# Side-chain swaps in a minibinder against a Clostridium ESAT-6-like protein

The target was an ESAT-6-like protein from Clostridium.

Target sequence: MASSKITITPQELTNSAGKFKRGSQTTAQLLSSLRSEVQRLESTWQGASQSAFFQKFDQLKKPLDEFVTVLDEINQQLTGVAKAMQDADNQIASKLR

Starting binder sequence: MREIMEKIKEFAKELLSAAQDLTREFKDLLDDIEDKDSGDDGDVDVIGKLIDKLDDLLDANAAFVTLLEES

This is the structural model for those sequences.
């Protein structure tokens, strides 16, 4: 514990949520690059003798695509929590006037 | 071919590292949120399911990296 109060502000939560949006974008770029290289490997490796490798890669495509989607969902969920915290703070400030 | 495989290994390792870092960041952030709101079970349940899905996807990423290293 570096602080006597462990309260996260809506602004800090929004900033942290942004990391997941950028993470989703970076992951999507990495996946696109990975697919391109695997496709180059497939065309260079003319024939079906390597089919076990490409079958395994095909099985992993969907989980990898879902990772990008999950990061986007995390950004949306955290942004929603930050908005709810901000709305509660505004209600408190309104009552103190 | 070897050049292509090395690029594939590099991309897969970067993907795994990013997935691990982001999963850890999310778990840490969730702990900070839950300390502030112990009575909100609905939002926590949705977030917990996302963590489980991230862990499953990390396992898939690690399996792919292992496959590449065995090639």
């Amino acid at each position: 514990m570096a602080s006597s109060k462990i309260t996260i502000t809506p602004q800090e939560l929004t900033n942290s949520a942004g990391k997941f949006k950028r993470g989703s974008q970076t992951t999507a770029q990495l996946l696109s690059s990975l697919r391109s290289e695997v496709q180059r490997l497939e065309s260079t490796w003319q024939g079906a003798s390597q089919s076990a490798f490409f079958q395994k890669f095909d099985q992993l495509k969907k989980p990898l695509d879902e990772f990008v989607t999950v990061l986007d969902e995390i950004n949306q969920q955290l942004t929603g929590v930050a908005k709810a915290m901000q709305d509660a703070d505004n209600q408190i400030a309104s009552k103190l006037r | 071919m070897r050049e292509i495989m090395e690029k594939i290994k590099e991309f897969a390792k970067e993907l795994l590292s990013a997935a691990q870092d982001l999963t850890r960041e999310f778990k840490d952030l969730l702990d900070d949120i839950e300390d502030k709101d112990s009575g909100d079970d609905g939002d926590v349940d949705v977030i917990g399911k996302l963590i489980d899905k991230l862990d499953d996807l990390l396992d898939a990423n690690a399996a792919f990296v292992t496959l590449l290293e065995e090639s």

All target–binder structures were computer models, and the binding outcomes drawn from them were predicted rather than measured.

1. The first mutant carried L68K in binder helix 2. The starting design could not be placed reliably on the target, so L68 had no assignable partners. The mutant ranked lower and was dropped. Its placement was also uncertain, leaving no contacts to explain the result.

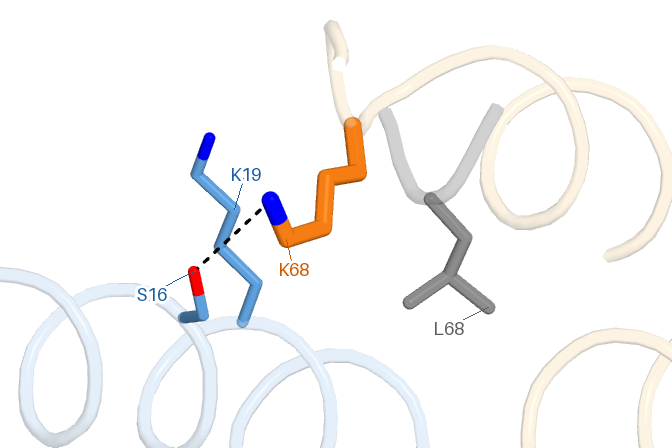
L68K with target S16 and K19, the old binder laid onto the new pose (old side chain gray, new one orange, target residues blue). Throughout, dashed lines are the polar contacts of just the one model drawn; the description keeps to bonds found in a majority of the models.

2. K7R in helix 1 and L50Q in helix 2 replaced two residues whose contacts were likewise undefined. Predicted affinity increased, and this mutant became the running best. In a now well-defined complex, R7 formed a salt bridge with target E37, despite the nearby positive charge of target R40. Q50 hydrogen-bonded to target E73 and lay against I74. These polar pairings may have fixed the helices in register, although neither swap was tested alone.

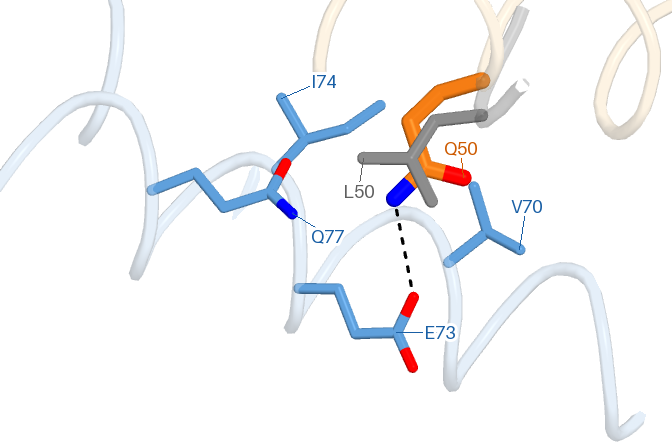
L50Q with target V70, E73, I74 and Q77.

3. I4E put an acid in place of a helix 1 isoleucine that rested on target L41. The mutant was a poorer predicted binder and was discarded. It no longer docked in a dependable way, possibly because a charged group made a poor cover for the nonpolar leucine.

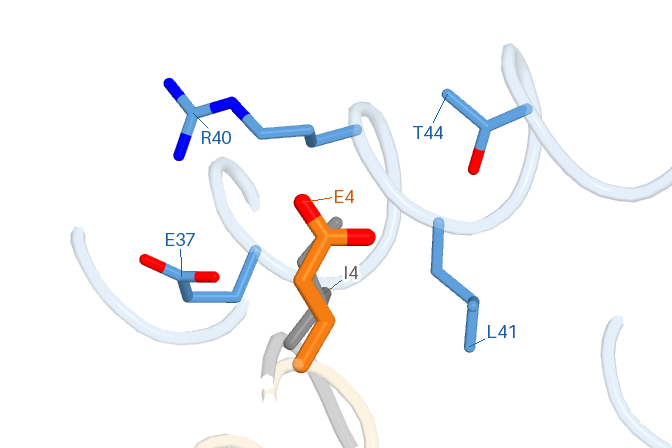
I4E with target E37, R40, L41 and T44.

4. In helix 2, L67E replaced a leucine lying against target K56. Predicted affinity decreased, so the leucine stayed. Although glutamate could in principle pair with lysine, the binder's placement became uncertain. At this stage, the interface may have depended on the leucine's nonpolar contact.

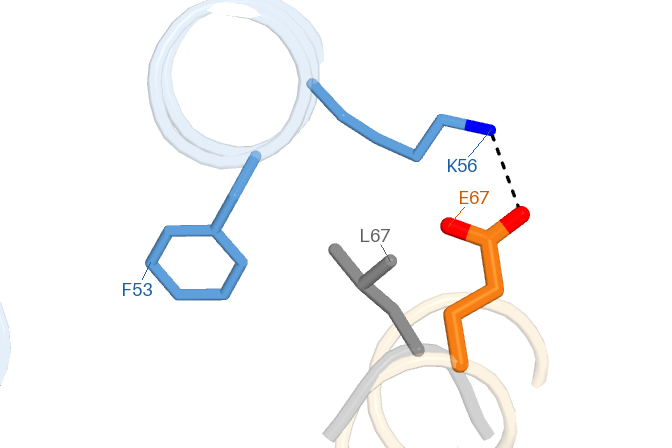
L67E with target F53 and K56.

5. D32R reversed the charge of a helix 1 residue that only grazed target I8. The swap was predicted to boost binding and was kept. R32 settled against target I8 and formed a salt bridge with E12, suggesting that both its length and its positive charge suited the site.

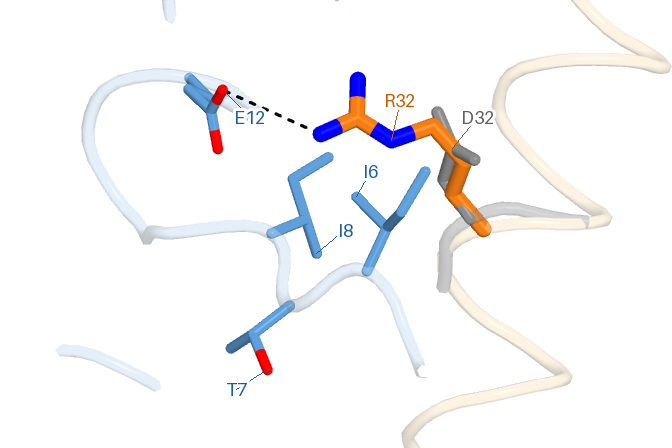
D32R with target I6, T7, I8 and E12.

6. I4D and I8Q were combined in helix 1, where I4 had contacted target R40 and L41, and I8 had sat among target L34, E37, V38 and L41. The mutant ranked far lower and was rejected. No reliable complex emerged, probably because two polar side chains now faced a largely hydrophobic patch.

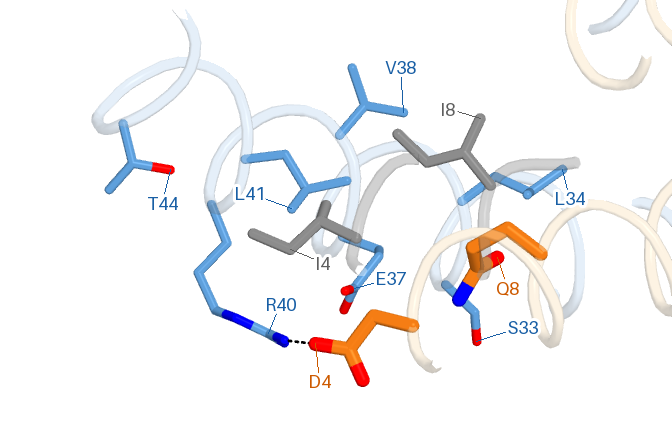
I4D and I8Q with target L34, E37, V38, R40 and L41.

7. R7W and L68N altered one residue on each helix. R7 had paired with target E37, and L68 had leaned on target F53. Predicted affinity decreased sharply, and neither swap was retained. The binding geometry became uncertain, plausibly from losing a salt bridge and a hydrophobic contact at once.

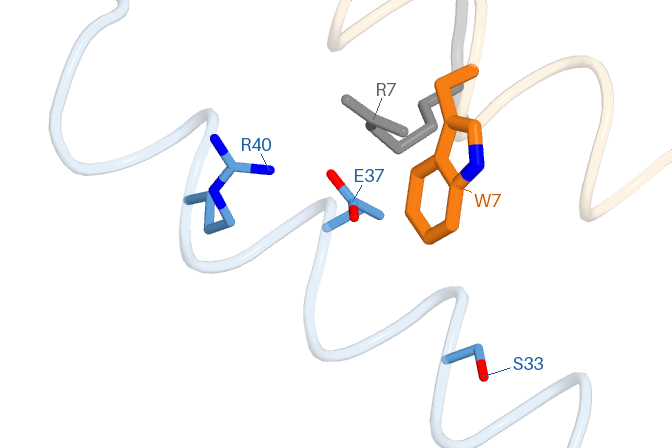
R7W with target S33, E37 and R40, the mutant laid onto the earlier design's pose.

8. I8M exchanged the isoleucine contacting target L34, E37, V38 and L41 for a more flexible side chain. The ranking hardly moved, and I8 was retained. M8 traded target L41 for F53, while binder L22, E25 and R32 picked up contacts. The site appeared to tolerate a different shape that remained nonpolar.

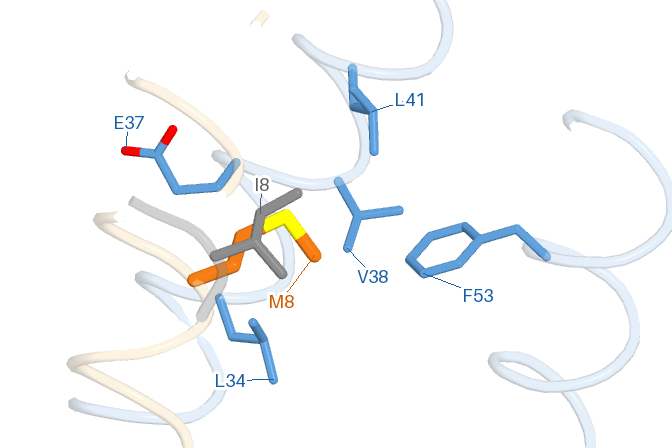
I8M with target L34, E37, V38, L41 and F53.

9. L57T shortened a helix 2 residue that touched target P63, E66 and F67. This mutant was a better predicted binder and became the running best. T57 kept only target F67, and binder N61 lost target L64. However, binder L22 reached target F20, and R32 hydrogen-bonded to the backbone of target T7. The smaller residue may have let the helices settle differently, but the same gains had accompanied I8M without benefit, so the contacts did not fully explain the result.

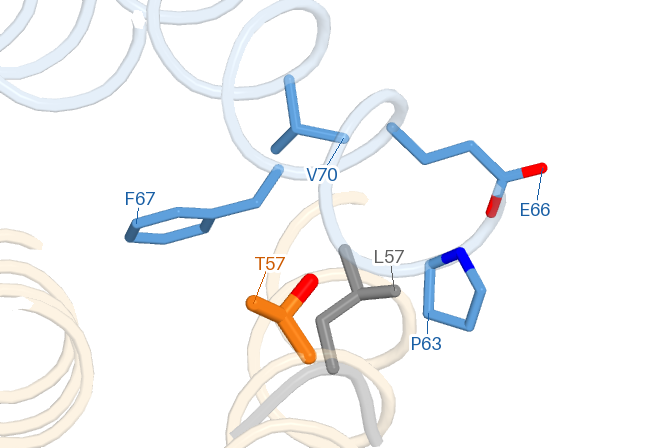
L57T with target P63, E66, F67 and V70.

10. F11Y and A18I were made together in helix 1. F11 had contacted target S33, L34 and E37, whereas A18 had no consistent partner. The pair ranked higher and was carried forward. Y11 added target L30, and I18 reached target T26 and F67, while other contacts shifted in both directions. Better filling of the space along helix 1 was a likely cause, though the share of each swap was unknown.

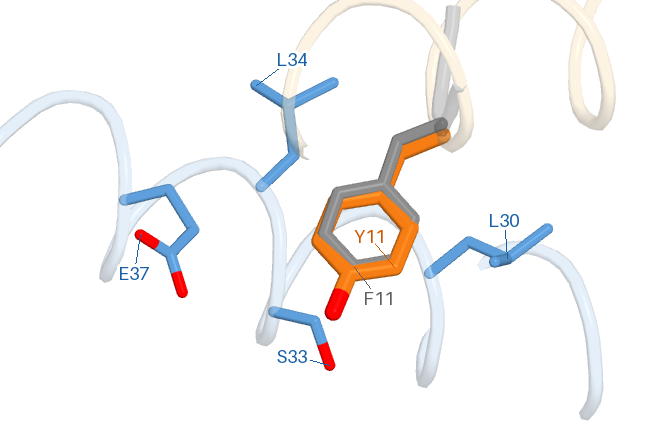
F11Y with target L30, S33, L34 and E37.

11. L54F enlarged a helix 2 leucine that lay on target V70 and I74. Predicted affinity was essentially unchanged, and the running best stood. F54 touched target F67, L71 and I74. Binder L22 and L29 gained contacts while L15, I18 and E25 lost some, so the changes may have cancelled out.

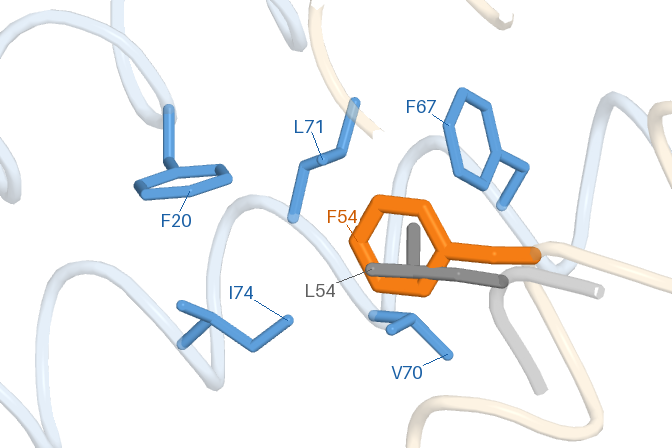
L54F with target F20, F67, V70, L71 and I74.

12. A19W in helix 1 was paired with I47Q in helix 2, at residues that had rested on target F67 and Q77, respectively. The result was a much poorer predicted binder, which was set aside. W19 hydrogen-bonded to target T27 and touched L64 and F67, but Q47 found no lasting partner, and binder Q50 lost target E73 and I74. The bulky ring may have shifted the binder, or the glutamine may have loosened helix 2.

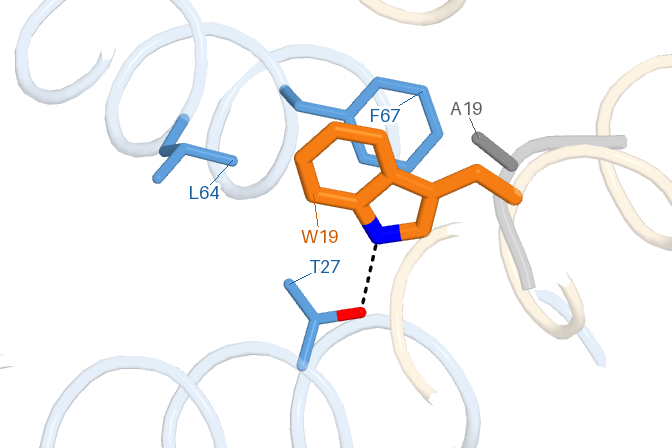
A19W with target T27, L64 and F67.

13. M1L and I4K changed the binder's N-terminal end. M1 had touched target L41 and W45, and I4 had touched target E37, R40 and L41. Together the swaps were predicted to diminish binding, and both were dropped. Each new residue contacted only target L41. As before, a charge at binder position 4 seemed a poor substitute for isoleucine, though M1L could also have contributed.

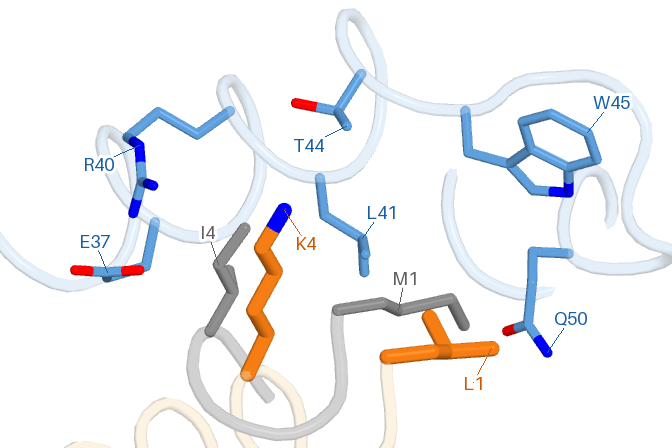
M1L and I4K with target E37, R40, L41, T44 and W45.

14. In the loop between the binder's helices, D40Y replaced an aspartate in marginal contact with target A84. Predicted affinity increased, making this mutant the running best. Y40 lay across target V81, A84 and M85. Its ring probably extended the interface over a nonpolar patch that the short, charged aspartate could not cover.

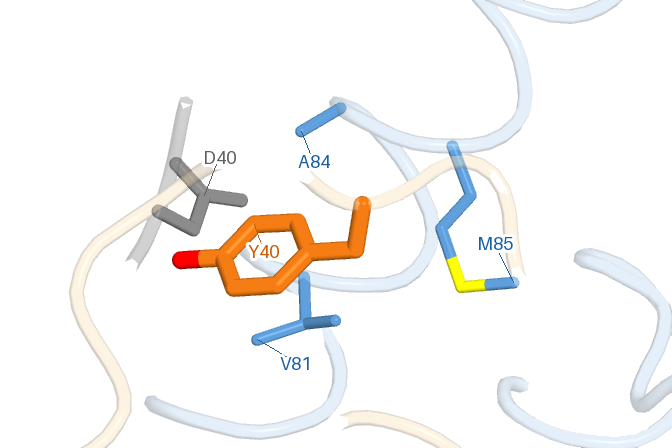
D40Y with target V81, A84 and M85, the old binder laid onto the new pose.

15. S71Q lengthened the binder's C-terminal residue, which only brushed target F53. The mutant ranked about level with the running best and was not adopted. Q71 just reached target W45, and binder M1 lost target T44. The position was probably too peripheral for this swap to matter.

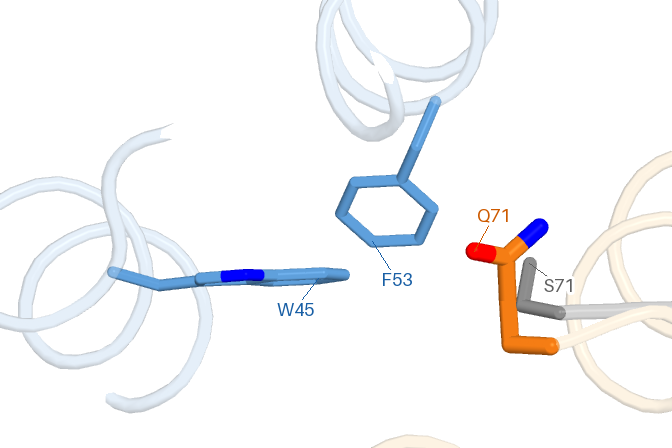
S71Q with target W45 and F53.

16. L67E was tried again, now in a binder whose L67 contacted target F53 and K56. Predicted binding stayed about the same, and the leucine was kept. E67 touched only target K56, with no salt bridge. Binder M5 picked up target F53, while binder L15 and I18 lost contacts. The swaps adopted since mutant 4 may have made the interface less reliant on this leucine.

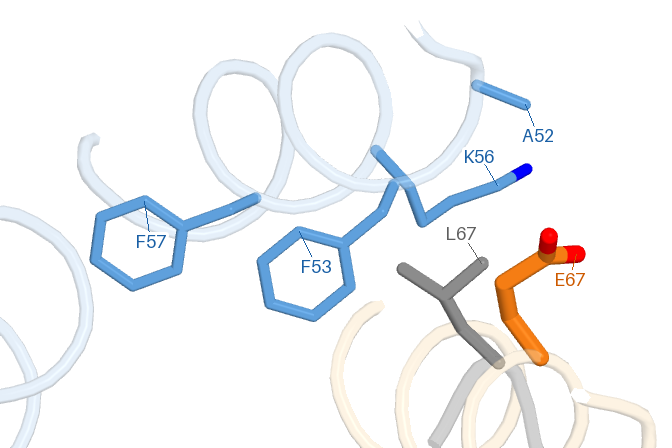
L67E with target A52, F53, K56 and F57.

17. L29V shortened a helix 1 residue lying on target S16 and F20, and F64W enlarged a helix 2 residue set among target L34, F57 and L60. The mutant ranked lower and was discarded. W64 kept the same partners, V29 switched to target I8 and L78, and other helix 1 contacts rearranged. Either the lost reach at position 29 or the added bulk at 64 could have disturbed the fit.

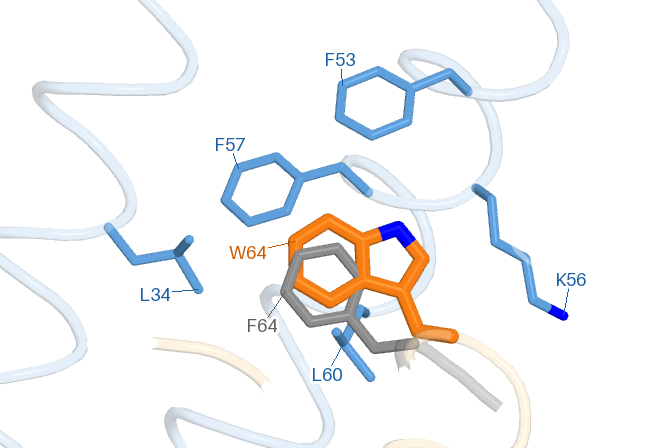
F64W with target L34, F53, K56, F57 and L60.

Mutant 14 was the best design overall, carrying K7R, F11Y, A18I, D32R, D40Y, L50Q and L57T. It ranked far higher than the starting design, and its interface was modeled with confidence.

Final binder sequence: MREIMERIKEYAKELLSIAQDLTREFKDLLDRIEDKDSGYDGDVDVIGKQIDKLDDTLDANAAFVTLLEES

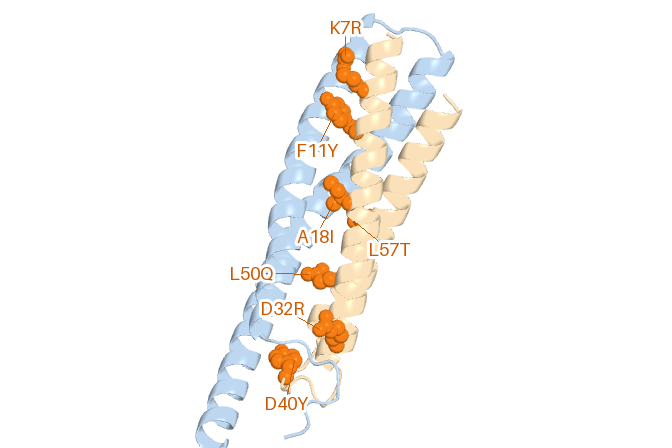
The final complex, with the target pale blue, the binder pale orange and side chains that differ from the start as orange spheres.

The predictions favored a long, mostly nonpolar binder face. At one end, binder M1, I4 and I8 covered the patch around target L41, while binder F64, L67 and L68 covered the region of target F53, F57 and L60. In the middle, binder Y11 and I18 were favored as a pair, and a small threonine was preferred to leucine at position 57, beside target F67. Binder L22, F26 and L29 surrounded target F20, and an aromatic residue at binder position 40 extended the face to target V81 and M85.

The favored designs also matched the target's acids with basic or hydrogen-bonding side chains: binder R7 with target E37, binder R32 with target E12, and binder Q50 with target E73. The predictions argued against charge at binder position 4. On the weaker evidence of paired swaps, they also disfavored polar residues at binder positions 8, 47 and 68, tryptophan at 7, 19 and 64, and a shorter side chain at 29.